An aspartate sits on a helix of cyanate hydratase, offering its carboxylate to whatever comes near. That enzyme is our target, and we are going to follow a nanobody as it is mutated against this patch of its surface. Every structure and every outcome here is computed, and none is measured.

Here is the target: MAGTEISAITTKLLEAKKAKGITFADLEQLLGRDEVWIAAVIYRQASASVDEAEKLLHCLGLSDDLVPELTAPSVKGLGPVVPTDPLIYRFYEIMQVYGMPMKEVIHEKFGDGIMSAIDFTLDIEKEADPKGDRVKVTMNGKFLPYKKW

And here is the starting nanobody: QVQLQESGGGLEQAGDSLRLSCAASGLTSSRQRIGWFRQAPGKEREFVAYIVGNVDFTYYTNSVKGRFTISRDNAKNTVYLQMNSLKPEDTAVYYCARLKLGQKARKPGNYEYWGQGTQVTVSS

Structure prediction before any mutation:
Amino acid sequence: MAGTEISAITTKLLEAKKAKGITFADLEQLLGRDEVWIAAVIYRQASASVDEAEKLLHCLGLSDDLVPELTAPSVKGLGPVVPTDPLIYRFYEIMQVYGMPMKEVIHEKFGDGIMSAIDFTLDIEKEADPKGDRVKVTMNGKFLPYKKW
Amino acid sequence: QVQLQESGGGLEQAGDSLRLSCAASGLTSSRQRIGWFRQAPGKEREFVAYIVGNVDFTYYTNSVKGRFTISRDNAKNTVYLQMNSLKPEDTAVYYCARLKLGQKARKPGNYEYWGQGTQVTVSS
């Protein structure tokens, strides 16, 4: 594991998904939500509506008994440990190198504030290139200026 | 090594029904991801319907929902598109294709094997 404990429901859903050969892209078509967001629900980093949970469970051949767990507020975050998984660590490295440059450029364009990770979308695309496929990550979050009080 | 062949196209009147077949050879897995597309003359290929492997996970473009049904017969390694309540705007060459793993089904560029197509013509 990448140093993060995986919940029992996450394992159950991922195993059912694998057994049926259903991809996250397939689930996006079913639920009308981005495939990364659906993965976040499965990893208990987002909460589904009752309707979304029922559709997901039905699609995977799993009991509606799991609806309450998928709809409940979840504990967000991976904890304090930096993951050792090479793919995940590279995103940490990006923030280590480019986080402050990104902040400076964002503040120059928008002023003092943050980019929301709540009013936010994240999309993953495979982009073809003659020198090898590229992973394209698009983040789009609402700018939230700091309020004065 | 993978070959897909559509069959069952023809000339129909509006309101009629027609069943297309997509036979696969060189494929041995019931987990094939098959989509149907259609292309009217001078237009781009348009997504119609999609089915996943040995499960009944299916979905359709809005213009055919309730009229078209995609299904499969794993013993025959064949995917079907049942087209009911045909309309003149359903006139097109119909293609079946296999989706690349992990790709989104609505984009024709995400498919790796294509059949030769079968013509469906619907007169009013």
């Amino acid at each position: 594991m990448a140093g993060t404990e995986i919940s029992a429901i996450t394992t159950k859903l991922l195993e059912a998904k694998k057994a049926k050969g259903i991809t996250f892209a397939d689930l996006e078509q079913l639920l009308g939500r981005d495939e990364v967001w659906i993965a976040a629900v499965i990893y208990r980093q987002a909460s589904a509506s009752v309707d979304e949970a029922e559709k997901l469970l039905h699609c995977l051949g799993l009991s509606d008994d799991l609806v309450p767990e998928l709809t409940a507020p979840s504990v967000k975050g991976l904890g304090p440990v930096v993951p050792t998984d090479p793919l995940i660590y590279r995103f940490y490295e990006i923030m280590q190198v480019y986080g402050m440059p990104m902040k400076e450029v964002i503040h120059e364009k928008f002023g003092d504030g943050i980019m929301s990770a709540i009013d936010f979308t994240l999309d993953i695309e495979k982009e073809a290139d003659p020198k090898g496929d590229r992973v394209k990550v698009t983040m789009n979050g609402k700018f939230l200026p700091y309020k004065k009080w | 090594q993978v070959q897909l062949q559509e069959s069952g196209g023809g000339l129909e009147q509006a309101g009629d029904s027609l069943r297309l077949s997509c036979a696969a050879s060189g494929l041995t897995s019931s987990r094939q991801r098959i989509g149907w597309f259609r292309q009217a003359p001078g237009k781009e290929r348009e997504f119609v319907a999609y089915i996943v492997g040995n499960v009944d996970f299916t979905y359709y473009t809005n213009s055919v929902k309730g009229r078209f049904t995609i299904s499969r017969d794993n013993a025959k390694n064949t995917v079907y598109l049942q087209m009911n309540s045909l309309k003149p705007e359903d006139t097109a060459v119909y293609y079946c294709a296999r989706l690349k793993l992990g790709q989104k089904a609505r984009k024709p560029g995400n498919y790796e094997y294509w059949g030769q197509g079968t013509q469906v013509t619907v007169s009013s």

Residues are numbered sequentially along each chain, with no antibody scheme. Our aspartate is target D26, and at the start the binder meets it with a salt bridge from R33, a hydrogen bond from Y50 and the ring of F57, which also lies against target L30 and C59. Binder R31 and R33 hydrogen bond to the target backbone at A19 and G21, respectively. In CDR2, V55 rests on target K20 and Y59 on target Q29, while K104 in CDR3 pairs with target E28 and D123. We compare each variant with the best design so far, which I call the parent sequence.

We begin with V52A+G102L. The calculation strongly disfavors it. In the parent sequence, binder V52 only grazes target G21 and D26, and binder G102 grazes target T23 and A25. The variant has no reliable placement, so we have no new contacts to read. Perhaps CDR3 needs glycine's small size or flexibility, but either mutation could be responsible.

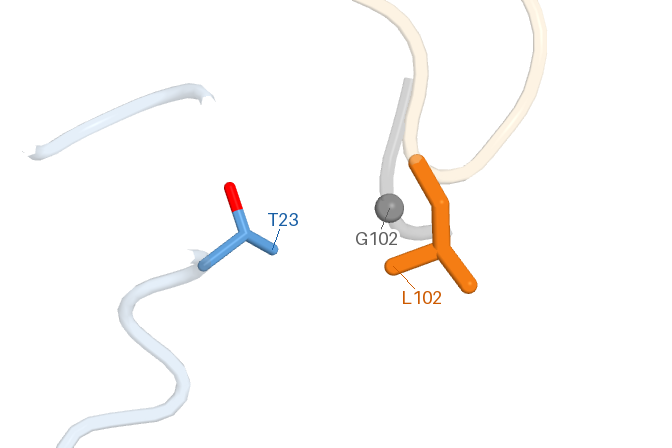
Binder G102L beside target T23, with the old side chain in gray, the new one in orange and the target in blue. The close-ups each come from a single predicted structure, whose polar contacts are dashed; some don't hold up in repeat predictions, and the text doesn't count them.

Next comes Q103E+A105M, in CDR3. Computed binding goes up. Binder A105 has no lasting contact, whereas the longer methionine reaches target Q29, and position 103 stays at the fringe of target A25 and K126. Binder F57 also picks up target I22, although R33 lets go of target G21 and D26. The added packing is a plausible source of the gain, and both mutations go forward.

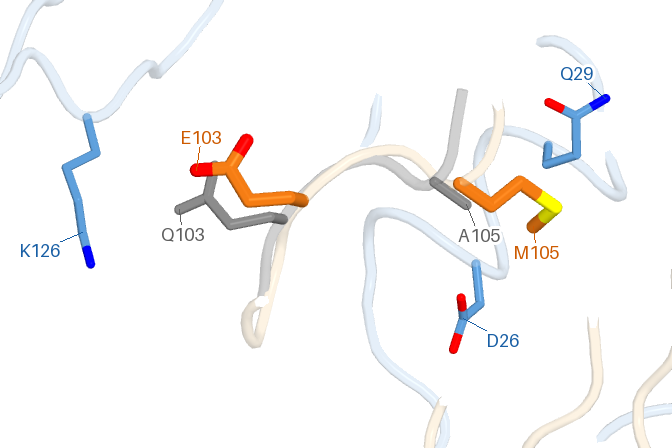
Binder Q103E+A105M with target D26, Q29 and K126.

Now take L101Y+K104R. This variant is favored by the calculation. The tyrosine settles against target T23, which the leucine only brushes. Where the parent's lysine pairs with target E28, the arginine lies along E28 and forms salt bridges with E28, D34, E35 and D123. Its broad guanidinium group seems well suited to such a cluster of acids. Binder R33 also recovers its lost contacts, and this becomes the parent sequence.

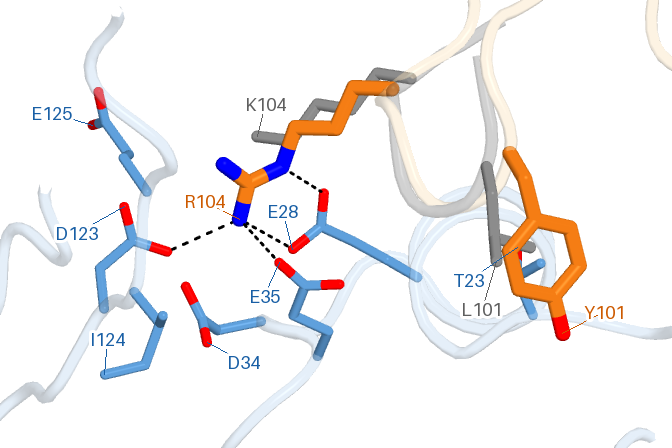
Binder L101Y+K104R with target T23, E28, D34, E35 and D123.

What about R104L+R106W? Computed binding drops sharply. Leucine cannot make the salt bridges of binder R104, and tryptophan replaces an arginine that hydrogen bonds to target Q29. Losing positive charge beside an acidic surface is a likely cause, but the modelled complex is too uncertain to show it. We keep both arginines.

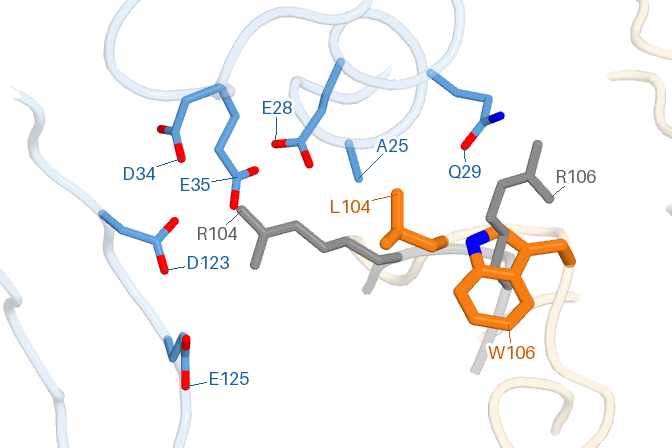
Binder R104L+R106W with target E28, Q29, D34, E35 and D123.

We turn to R33V+V52I+K100R+E103Q, which is heavily disfavored. Binder V33 gives up arginine's bonds to target G21 and D26. I52 now leans on target D26 and Q103 on target K126, while position 100 stays out of contact. Meanwhile, binder Y50 shifts its hydrogen bond from D26 to target Q29, Y59 loses its own bond to Q29, and F57 leaves D26. Stripping the aspartate of polar partners may be the cost. The parent sequence stands.

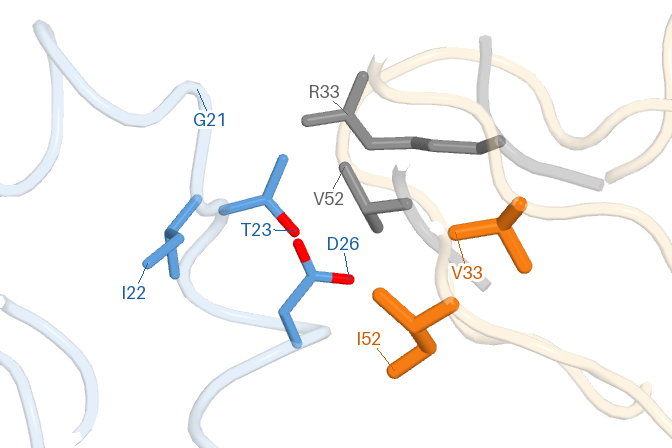
Binder R33V+V52I with target G21, I22, T23 and D26.

With Y59A+Y101F+E103K+R104Y, computed binding goes far down. In the parent sequence, binder Y59 holds target Q29, Y101 rests on target T23, R104 engages the acidic cluster, and E103 lies near target K126. No dependable structure emerges for the variant. Removing R104 is again a suspect, though we cannot separate it from the other mutations, and none is kept.

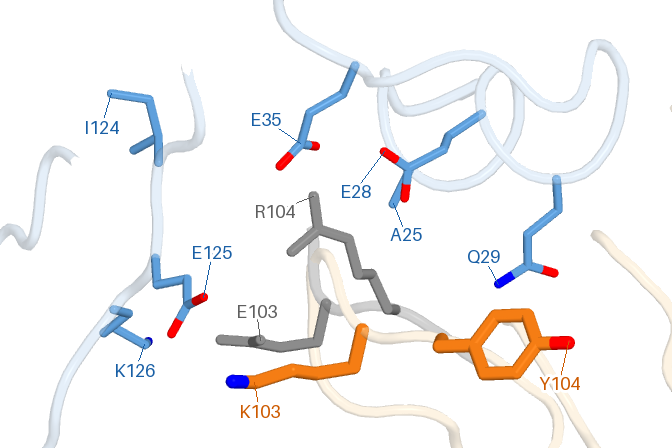
Binder E103K+R104Y with target E28, E35 and K126.

Consider S29D+V52N+G53S+K100R. The calculation favors it. Binder positions 29, 53 and 100 make no stable contact before or after. N52, however, hydrogen bonds to target D26 and the backbone of G21, where valine merely skims D26. Binder R104 adds packing against target E35, and R33 loses its salt bridge. An amide among polar partners is the most visible explanation, although it is not tested alone. The whole set enters the parent sequence.

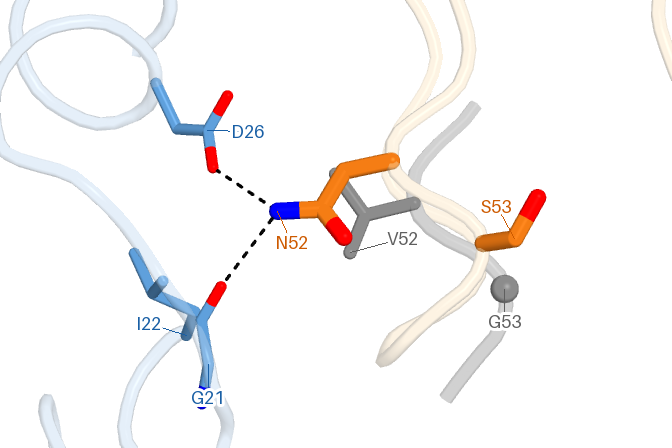
Binder V52N+G53S with target G21, I22 and D26.

Back in CDR3, Y101P+K104R is replaced in our comparison by its actual direction from the parent, Y101P+R104K, and computed binding falls steeply. Proline loses the contact with target T23. Lysine keeps salt bridges to target E28 and D123 but misses D34 and E35, and binder Y59 loses its hydrogen bond to target Q29. Charge alone may not substitute for arginine's reach, and proline may also distort the loop. Y101 and R104 stay.

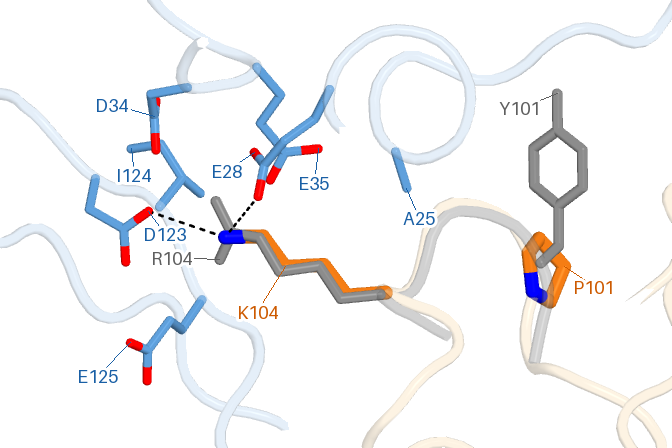
Binder Y101P+R104K with target E28, D34, E35 and D123.

Here is a single mutation, M105I. It is strongly disfavored by the calculation. Methionine lies across target A25 and Q29, whereas isoleucine touches only Q29, and the bond from binder Y59 to Q29 disappears. A flexible, unbranched chain probably fits this helix better than one branched near the backbone, though these modest contact changes hardly explain so large a loss. We retain methionine.

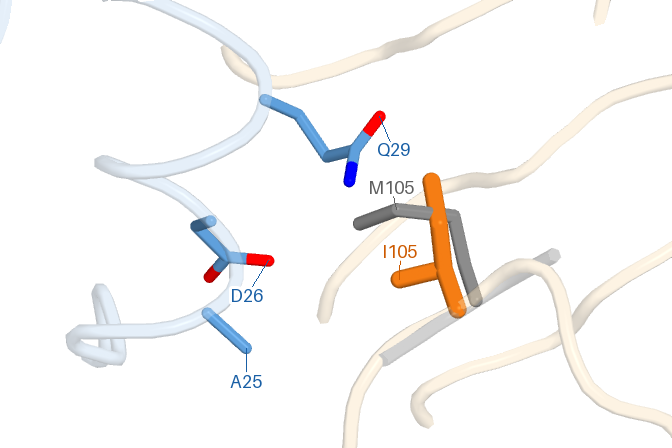
Binder M105I with target A25, D26 and Q29.

In CDR2 we have N52L+V55R. Computed binding goes down. Leucine cannot reproduce asparagine's hydrogen bonds to target G21 and D26. Binder V55 sits against target K20 and I22, while arginine keeps only K20 and brings like charges together. New hydrogen bonds elsewhere, including binder R31 to target A19 and binder R106 to target Q29, apparently do not compensate, and the variant is set aside.

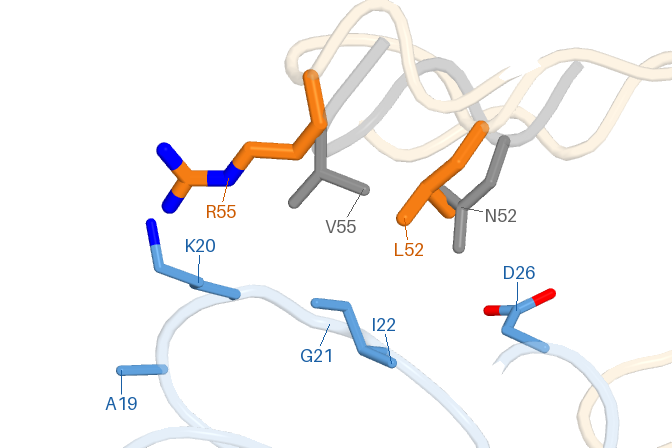
Binder N52L+V55R with target K20, G21, I22 and D26.

Now Y50F, which the calculation disfavors. Removing the hydroxyl removes a hydrogen bond to target D26, and the ring scarcely reaches that residue. Binder R33 regains its salt bridge, while V55 and R104 lose some packing. Because the mutation comes alone, it gives good grounds to infer that the hydroxyl is useful, and Y50 remains.

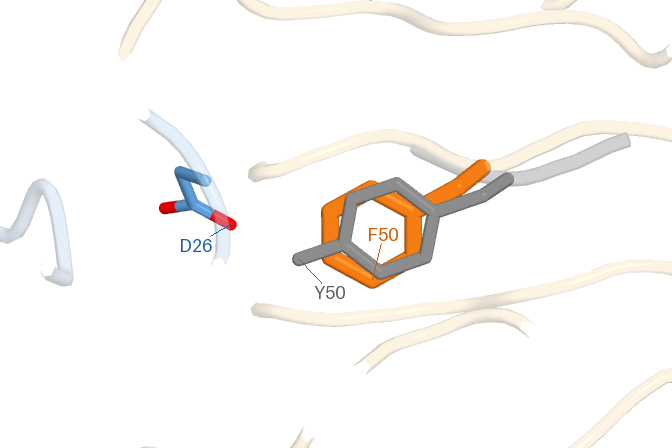
Binder Y50F with target D26.

The same substitution further along is Y59F. Computed binding rises. The ring still rests on target Q29, and although its hydrogen bond is gone, binder R106 now supplies one to that glutamine. So the ring may be what matters here, with the polar role passing to another residue. F59 joins the parent sequence.

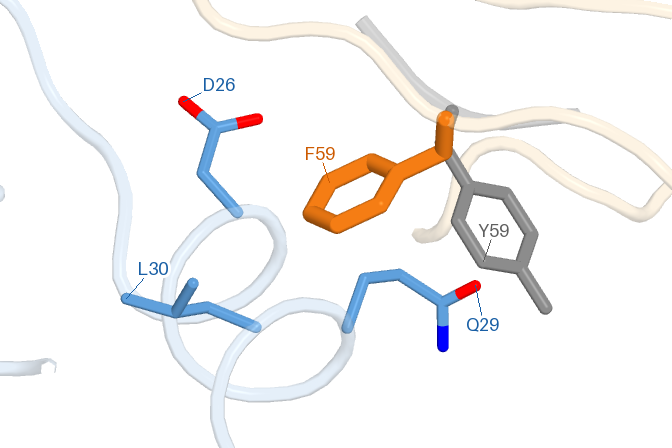
Binder Y59F with target D26, Q29 and L30.

With R33A+N54S, computed binding is essentially unchanged. Alanine drops the hydrogen bond to the backbone of target G21, binder position 54 remains peripheral near target K20, and R104 gains a bond to the backbone of target I124. R33 looks dispensable in this setting, perhaps because binder N52 also holds G21. Neither mutation is adopted.

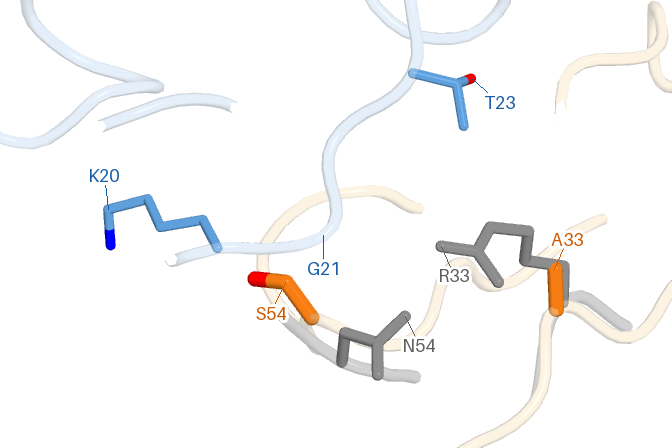
Binder R33A+N54S with target K20, G21 and T23.

Next, R31I+F59Y is disfavored by the calculation. Binder position 31 has no persistent contact in either form. The restored tyrosine lies on target Q29 without hydrogen bonding to it, so its hydroxyl may go unrewarded. Binder M105 gains target A25, but R33 loses its bond to target G21. We stay with the parent sequence.

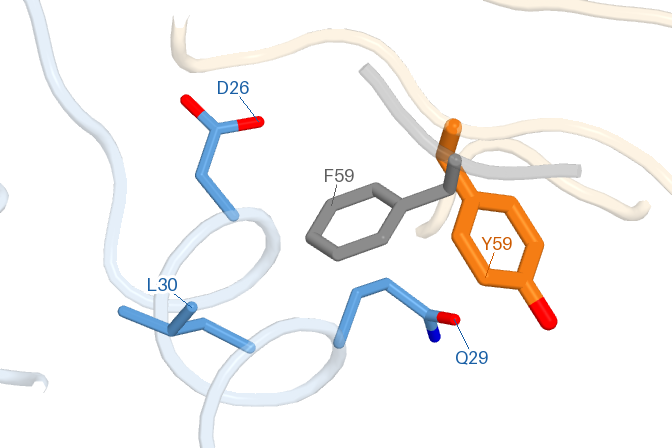
Binder F59Y with target D26, Q29 and L30.

Then there is I34M+F59Y, and computed binding declines. Binder residue 34 stays off the target, and Y59 again only rests against target Q29, while binder N52 and M105 gain some packing. The contacts offer no clear cause, but tyrosine's repeated showing suggests that phenylalanine suits position 59 better. F59 stays, as does I34.

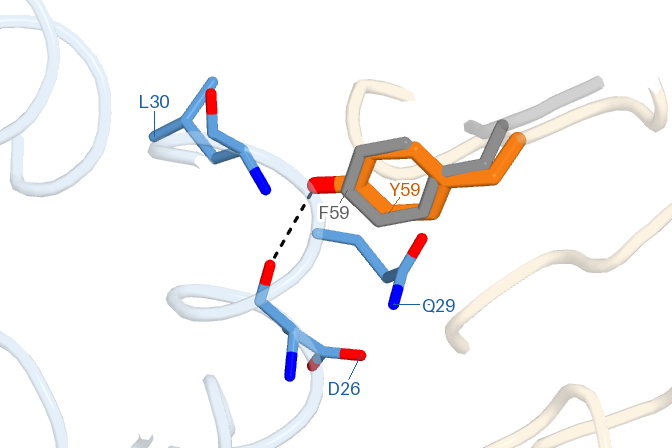
Binder F59Y beside target D26, Q29 and L30.

Take R33S+F57W+F59D+Y101S. The calculation disfavors it by a wide margin. The serines lose target G21 and T23. Binder W57 keeps target D26 but trades target C59 for Q29 and L30, and binder D59 still touches Q29, now bringing a negative charge toward an acidic helix. Binder R104 loses its packing on target E28, and R106 its bond to Q29. Several losses probably add up, despite new contacts with target I124 and K126, and nothing carries forward.

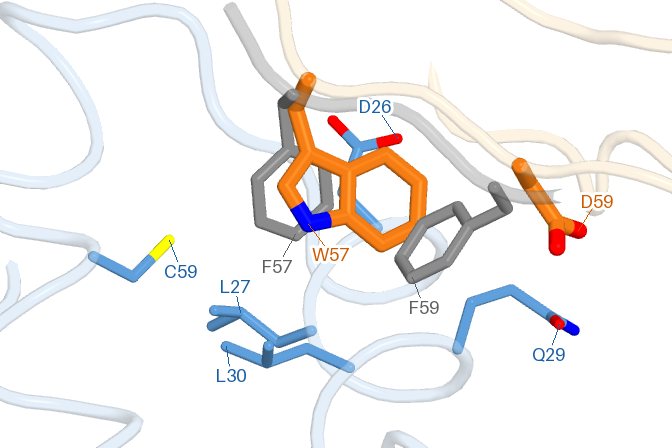
Binder F57W+F59D with target D26, L27, Q29, L30 and C59.

For Y50F+N52G+F59W+E103S, computed binding goes down a long way. Binder F50 and G52 abandon the hydrogen bonds to target D26, and the bonds to target G21 vanish too. W59 spreads over target Q29 and L30, S103 stays marginal, and binder R100 comes up against the like charge of target K126. Extra aromatic surface seems a poor exchange for the polar network, so the parent sequence holds.

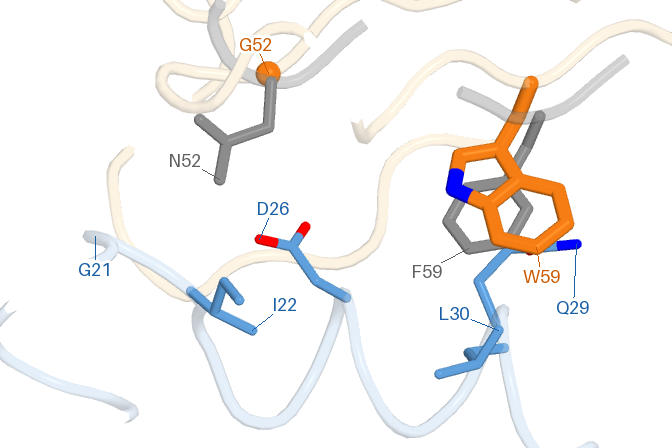
Binder N52G+F59W with target G21, D26, Q29 and L30.

Now consider Q32R+N54S. The calculation has no real preference. Binder R32 comes just within reach of target K20 and G21, as position 54 withdraws from them. Binder S53 gains a hydrogen bond to the backbone of K20, and N52 and F57 add packing, but R33 loses its bond to G21 and V55 slips off K20. These changes may simply cancel, and the variant is not kept.

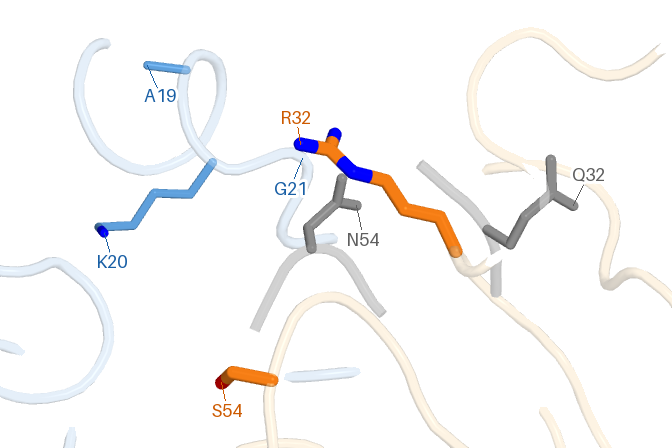
Binder Q32R+N54S with target A19, K20 and G21, the old binder laid onto the new pose.

That leaves the Y59F variant as our best design, carrying S29D+V52N+G53S+Y59F+K100R+L101Y+Q103E+K104R+A105M. Its computed binding is far above that of the starting nanobody, and its interface is predicted with confidence.

Its sequence is: QVQLQESGGGLEQAGDSLRLSCAASGLTDSRQRIGWFRQAPGKEREFVAYINSNVDFTFYTNSVKGRFTISRDNAKNTVYLQMNSLKPEDTAVYYCARLRYGERMRKPGNYEYWGQGTQVTVSS

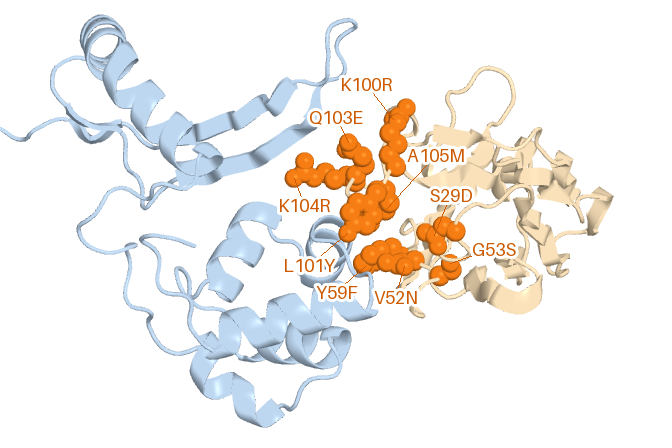
The whole final complex, with the target in pale blue, the binder in pale orange and the side chains that differ from the start as orange spheres.

So what does this target want from a binder? Around target D26 and the backbone of G21, the predictions favor hydrogen bond donors: tyrosine at binder position 50 and asparagine at 52, with R33 apparently optional once they are present. At the acidic cluster of target E28, D34, E35 and D123, they favor arginine at binder 104, although that position never changes alone. Target Q29 is best served by phenylalanine at binder 59 and a flexible methionine at 105, with R106 providing the hydrogen bond. Binder Y101 on target T23, V55 on target K20 and I22, and F57 on target D26 and C59 complete the packing.

The predictions argue against removing the hydroxyl at binder 50, restoring it at 59, or putting isoleucine at 105. Less directly, since the mutations come in groups, they warn against replacing R104, shrinking Y101, enlarging G102 or placing a positive charge at 55 beside target K20. What they favor is a binder that gives the target's acids polar partners and packs closely along the helix around them.